# Substitutions in an antibody Fv modelled against a RelE/ParE family toxin

The starting design is an antibody Fv that sits across a helix, the following loop and a nearby strand of its target, a RelE/ParE family toxin from a Xanthomonadaceae toxin-antitoxin system. All structures and binding effects are a prediction model's estimates, presumably sensible but not measured.

Target sequence: MKPAHWRPLARSDAEEAAAWYGEQGGPALELAFADALESATKTIARHPAIGSSRHAALLKLQDMRFWPLKGFPYLIFYVERETHVDLWRVLHAQRDIPAWMQESM

Starting design: VH: QITLKESGPTLVKPTQTLTLTCTFSGFSMSTFNTVLSWIRQPPGKALEWLASILWNDTKYYNPSLKSRLTVTKDTSKNQVVLTMTNMDPVDTATYYCAREENISFAYWGQGTLVTVSS VL: DIQMTQSPSSLSTSVGDRVTITCRASQDIKDDLAWYQQKPGKAPKLLIYDAKKLQSGVASRFSGSGSGTDFTFTISSLQPEDVATYFCQQTYDTHSTFGQGTKLEIK

Numbering is sequential along each chain and follows no antibody scheme. On the target helix, Lys42 meets light-chain Asp31, Asp32 and Asp50, while Arg46 lies between CDR-L3 and CDR-H3. CDR-L3 also reaches target Met1. The heavy chain covers the target loop from His47 to Ser52, largely through CDR-H2, and rests CDR-H1 against Trp67 on the target strand.

1. Light-chain T91V/D93M makes the modelled interaction far weaker than that of the starting design. Both original CDR-L3 residues hydrogen-bond to target Arg46 through their backbones, and light-chain Asp93 also bonds to the backbone of target Met1. The variant cannot be placed reliably; two hydrophobic replacements may unsettle this polar loop.

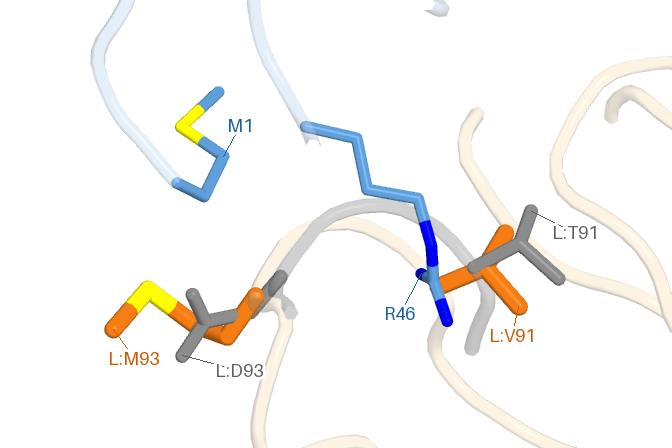
Light-chain T91V/D93M beside target Met1 and Arg46, with old side chains in gray, new ones in orange and target residues in blue. In every panel, a dashed line is a polar contact in that particular model; some don't hold up in repeat predictions, and the text doesn't count them.

2. Heavy-chain W55S with light-chain T94W/S96Q comes out far behind in the prediction. The heavy chain gives up a ring that lies against target Ile50, Ser52 and Trp67, while bulkier residues replace two small hydrogen-bonding partners of target Arg46. No dependable binding mode emerges, and either lost packing or crowding could be responsible.

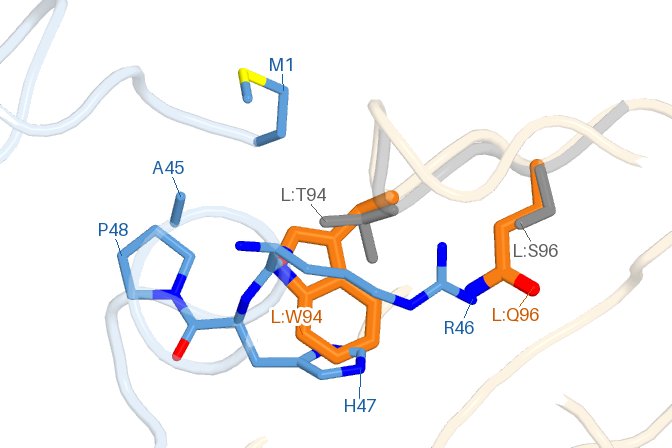
Light-chain T94W/S96Q, laid onto the starting pose, near target Met1, Arg46 and His47.

3. Heavy-chain E100D/F105P plus light-chain T94R greatly weakens the modelled interaction. Heavy-chain Glu100 originally forms a salt bridge with target Arg46 and a hydrogen bond with His47, whereas heavy-chain Phe105 only grazes that arginine. The new arrangement is uncertain. A shorter acid, a proline in CDR-H3 and a positive charge beside target Arg46 are all plausible liabilities.

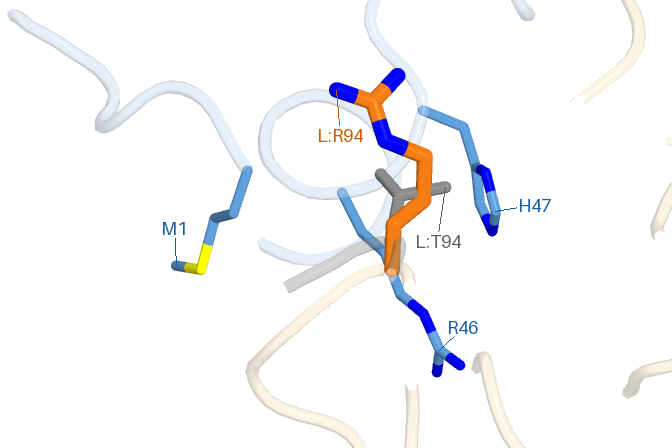
Light-chain T94R with target Met1, Arg46 and His47.

4. Heavy-chain E100L alone falls far behind in the prediction. Leucine has similar bulk to glutamate but can make neither of its polar contacts with target Arg46 and His47, and the Fv finds no well-defined position. This CDR-H3 site appears to need more than a side chain that fills the space.

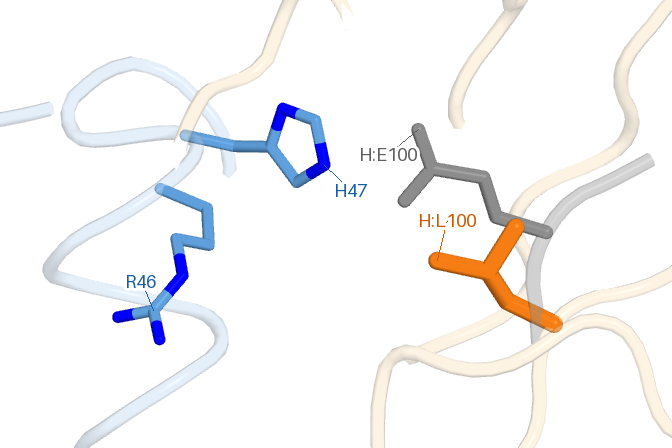
Heavy-chain E100L beside target Arg46 and His47.

5. With heavy-chain N33G and light-chain H95P, the modelled interaction gets much stronger, and this design replaces the start as the current lead. Heavy-chain Asn33 rests against target Trp67, whereas the glycine only skims it and target Ile50. Light-chain position 95 has no stable target contact before or after. Elsewhere, heavy-chain Phe32 reaches target Gly51, light-chain Lys53 pairs with target Asp35, and light-chain Thr94 gains a hydrogen bond to target Arg46. That arginine loses its salt bridge to heavy-chain Glu100 and its bond to light-chain Asp93, and heavy-chain Tyr60 stops bonding to target Ala49. These exchanges do not readily explain so large a gain; either substitution may act through loop shape.

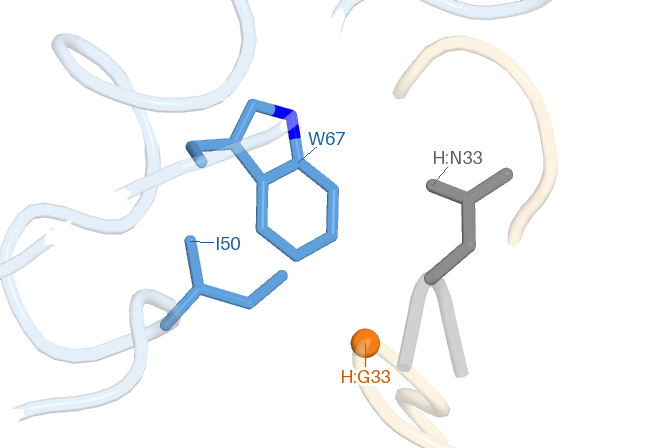
Heavy-chain N33G near target Ile50 and Trp67.

6. Light-chain S96G leaves the modelled interaction essentially unchanged and is not kept. In the current lead this CDR-L3 serine makes only glancing contact with target Arg46, as does glycine, so its hydroxyl seems dispensable.

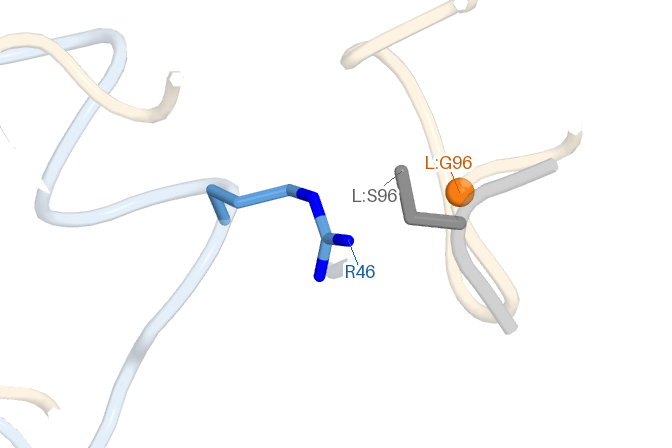
Light-chain S96G beside target Arg46.

7. Heavy-chain V35A comes out far behind the current lead in the prediction. The CDR-H1 valine sits against target His47, and with alanine the complex is no longer reliably defined. Removing two methyl groups probably leaves the histidine ring poorly supported.

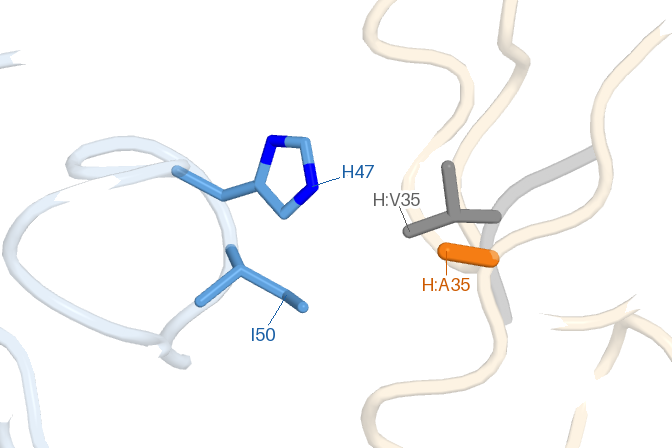
Heavy-chain V35A with target His47 and Ile50.

8. Heavy-chain N56E weakens the modelled interaction. The CDR-H2 asparagine hydrogen-bonds to the backbone of target Ala49, whereas glutamate merely lies against that residue. Heavy-chain Leu54 gains contact with the same alanine, but the light-chain salt bridge to target Asp35 disappears. Loss of the backbone hydrogen bond is a likely cause.

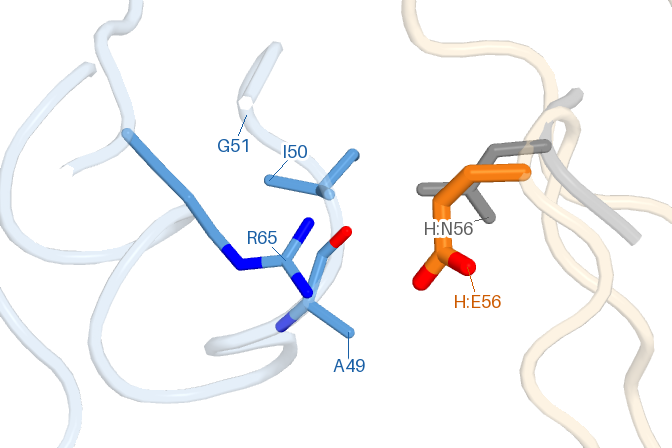
Heavy-chain N56E near target Ala49, Ile50, Gly51 and Arg65.

9. Heavy-chain W55A/I103E with light-chain T91D trails by a wide margin in the prediction. The design removes the ring covering target Ile50 and Ser52, and puts acids in place of an isoleucine against target Thr43 and Arg46 and a threonine whose backbone bonds to that arginine. Its placement is unresolved. Lost hydrophobic surface and buried charge may both contribute, despite the basic target residues nearby.

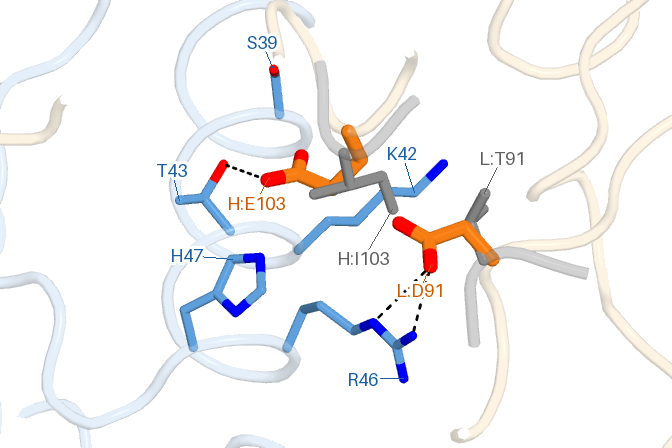
Heavy-chain I103E and light-chain T91D with target Lys42, Thr43, Arg46 and His47.

10. Light-chain D31R comes out level in the prediction, and the current lead stands. The CDR-L1 aspartate forms a salt bridge with target Lys42 but also lies close to the like charge of target Glu38. Arginine only brushes the lysine. Losing an attraction and a repulsion together may roughly cancel.

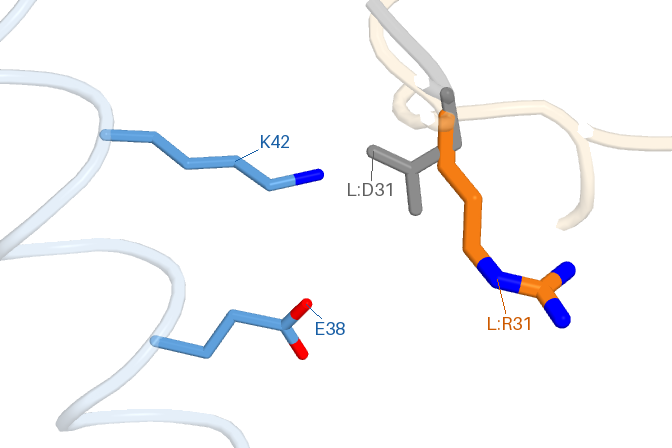
Light-chain D31R beside target Glu38 and Lys42.

11. The modelled interaction gets weaker with heavy-chain N56P. Proline cannot reproduce the asparagine's hydrogen bond to the backbone of target Ala49 and scarcely reaches that residue. As in design 8, added contact from heavy-chain Leu54 does not compensate. Two very different replacements thus point to the value of this bond.

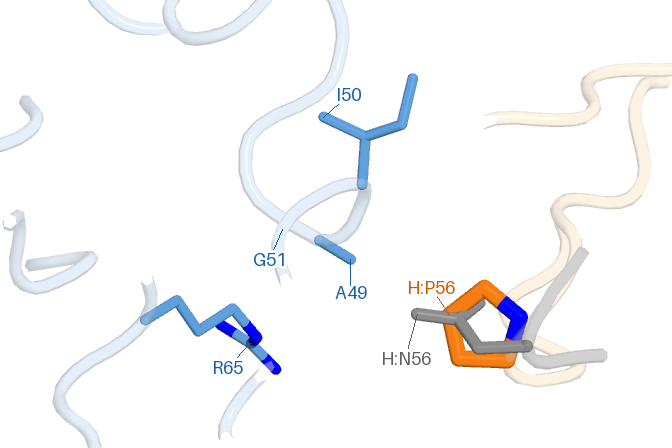
Heavy-chain N56P near target Ala49, Ile50, Gly51 and Arg65.

12. Heavy-chain G33P/L54I lands far behind in the prediction. Proline makes fuller contact with target Trp67 than glycine does, isoleucine keeps the leucine's contact with target Ile50, and new polar links form to target Glu38, Ser39 and Lys70. However, heavy-chain Phe32 loses its packing against target Gly51, Ser52 and Trp67. That loss may outweigh the gains, although it cannot be assigned to either substitution.

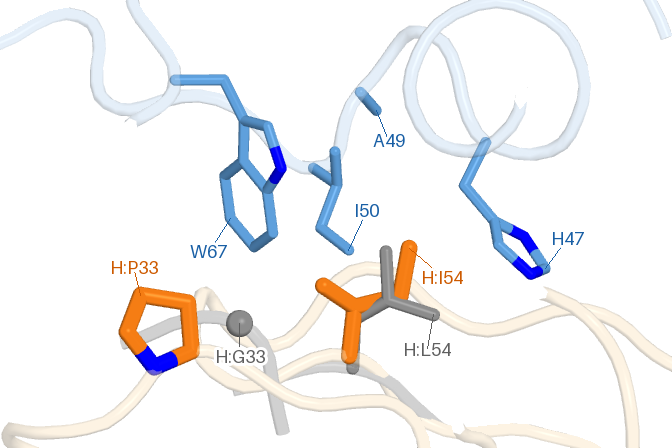
Heavy-chain G33P/L54I with target His47, Ala49, Ile50 and Trp67.

13. Light-chain D31Q/D32H gives a weaker modelled interaction. Both new CDR-L1 residues touch target Lys42, and the histidine also reaches target Met1, but the salt bridges from both aspartates to the lysine are gone. Read alongside design 10, this suggests that the lysine can spare the acid at light-chain position 31 but not the pair.

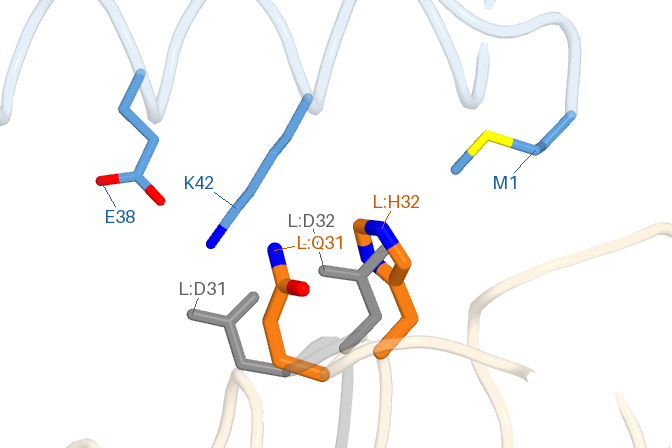
Light-chain D31Q/D32H beside target Met1, Glu38 and Lys42.

14. Heavy-chain E101D with light-chain S96M comes out behind in the prediction. The shorter acid loses a marginal contact with target Lys70, while methionine lies more fully against target Arg46 than serine does. The arginine regains its salt bridge to heavy-chain Glu100 but loses a hydrogen bond to light-chain Thr94, and the bridge to target Asp35 also breaks. These mixed changes identify no single cause.

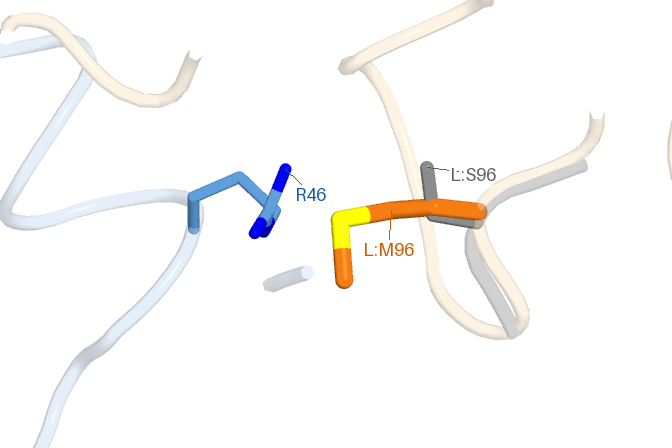
Light-chain S96M beside target Arg46.

15. Combining heavy-chain E100S with light-chain D31N makes the modelled interaction much weaker. Serine is probably too short to keep the glutamate's hydrogen bond and packing with target His47, and asparagine cannot form a salt bridge with target Lys42. The resulting geometry is too uncertain to read, but designs 4 and 10 suggest that the heavy-chain position is the more sensitive.

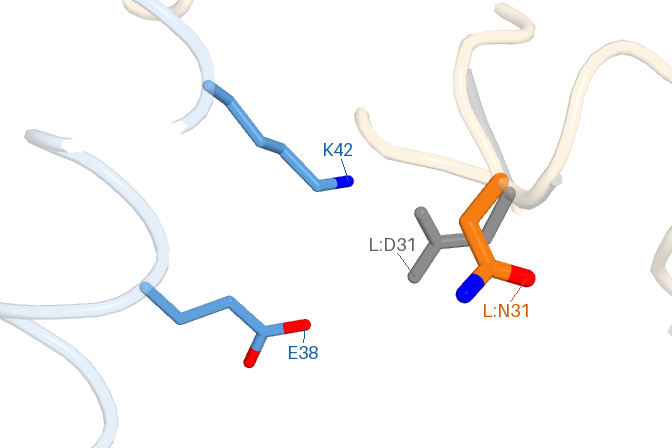
Light-chain D31N, laid onto the current lead's pose, near target Glu38 and Lys42.

16. Heavy-chain I103Q drops far behind in the prediction. The CDR-H3 isoleucine lies against Thr43 and Arg46 on the target helix. Glutamine stays there, touching target Lys42 and Arg46 and hydrogen-bonding to Thr43, while CDR-L2 loses some contact with the target. The new bond apparently cannot replace a branched hydrocarbon fitted against the nonpolar parts of these side chains.

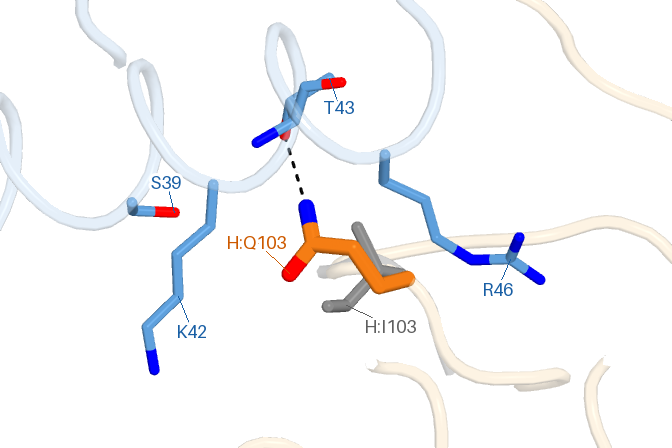
Heavy-chain I103Q with target Ser39, Lys42, Thr43 and Arg46.

17. Heavy-chain Y60V comes out ahead in the prediction and is carried into the current lead. Since design 5, this CDR-H2 tyrosine has only skirted target His47, Pro48 and Ala49, and valine makes no persistent contact at all. The contacts do not explain the gain, though removing a bulky ring might ease the fit.

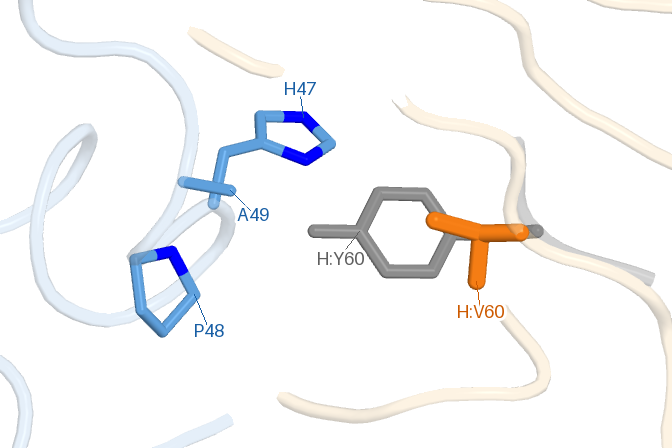
Heavy-chain Y60V near target His47, Pro48 and Ala49.

18. Heavy-chain F32L/W55Y/V60E strengthens the modelled interaction and becomes the current lead. Leucine retains the phenylalanine's contacts with target Ser52, Trp67 and Pro68, but not with Gly51 or Phe66. Tyrosine keeps the tryptophan's packing and backbone hydrogen bond at target Ile50, gives up Ser52, and adds a bond to the backbone of target Gly51. Glutamate brings heavy-chain position 60 into the interface, with a salt bridge to target Arg46 and a hydrogen bond to His47. Packing around target Lys42 also increases, while light-chain Thr91 loses its bond to target Arg46. The new polar contacts plausibly help, but no substitution is tested separately.

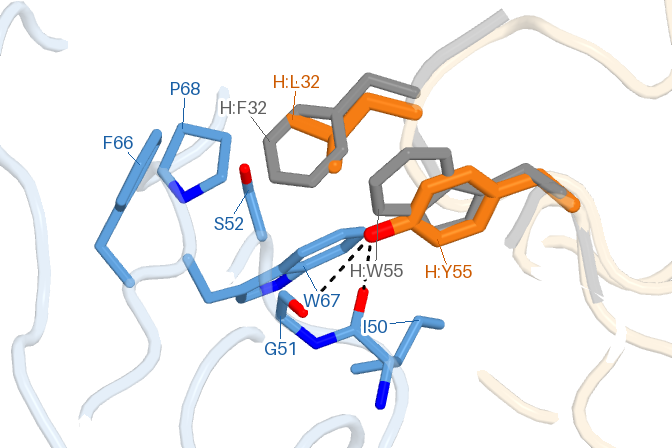
Heavy-chain F32L/W55Y with target Ile50, Gly51, Ser52, Phe66, Trp67 and Pro68.

Design 18 is the best overall, far ahead of the start in the prediction and with a confidently modelled interface. It differs from the start by heavy-chain F32L/N33G/W55Y/Y60E and light-chain H95P.

Final design: VH: QITLKESGPTLVKPTQTLTLTCTFSGFSMSTLGTVLSWIRQPPGKALEWLASILYNDTKEYNPSLKSRLTVTKDTSKNQVVLTMTNMDPVDTATYYCAREENISFAYWGQGTLVTVSS VL: DIQMTQSPSSLSTSVGDRVTITCRASQDIKDDLAWYQQKPGKAPKLLIYDAKKLQSGVASRFSGSGSGTDFTFTISSLQPEDVATYFCQQTYDTPSTFGQGTKLEIK

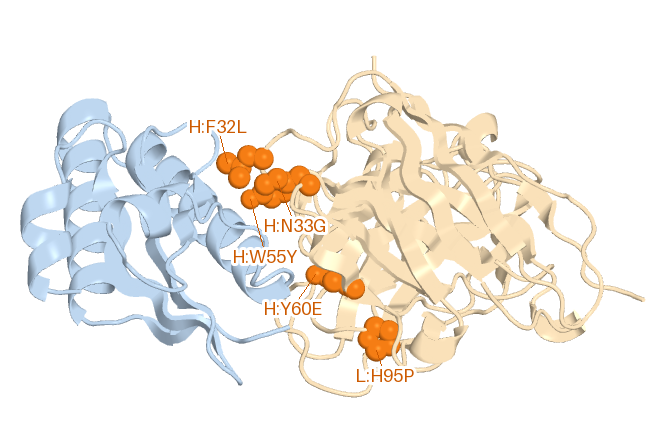
The whole final complex, with the target in pale blue, the binder in pale orange and side chains that differ from the start as orange spheres.

Around the target helix and His47, the predictions favor acids set beside close hydrophobic packing. Single substitutions most clearly support heavy-chain Glu100 and Val35 against target His47, and heavy-chain Ile103 against the helix. In the best design, heavy-chain Glu60 and light-chain Thr94 engage target Arg46, light-chain Asp93 holds target Met1, and light-chain aspartates surround target Lys42, although the one at position 31 appears replaceable.

Along the target loop and strand, the predictions favor hydrogen bonds to the backbone from Ala49 to Gly51, supplied by heavy-chain Asn56 and an aromatic residue at heavy-chain position 55. They also favor a hydrophobic residue at heavy-chain position 32 against target Trp67, and heavy-chain Gly33 together with light-chain Pro95. They argue against shrinking heavy-chain Val35, making heavy-chain Ile103 polar, replacing heavy-chain Glu100 or Asn56, or removing both CDR-L1 acids. Bulky or hydrophobic replacements in CDR-L3 near target Arg46 also warrant caution, though that evidence comes only from combined substitutions.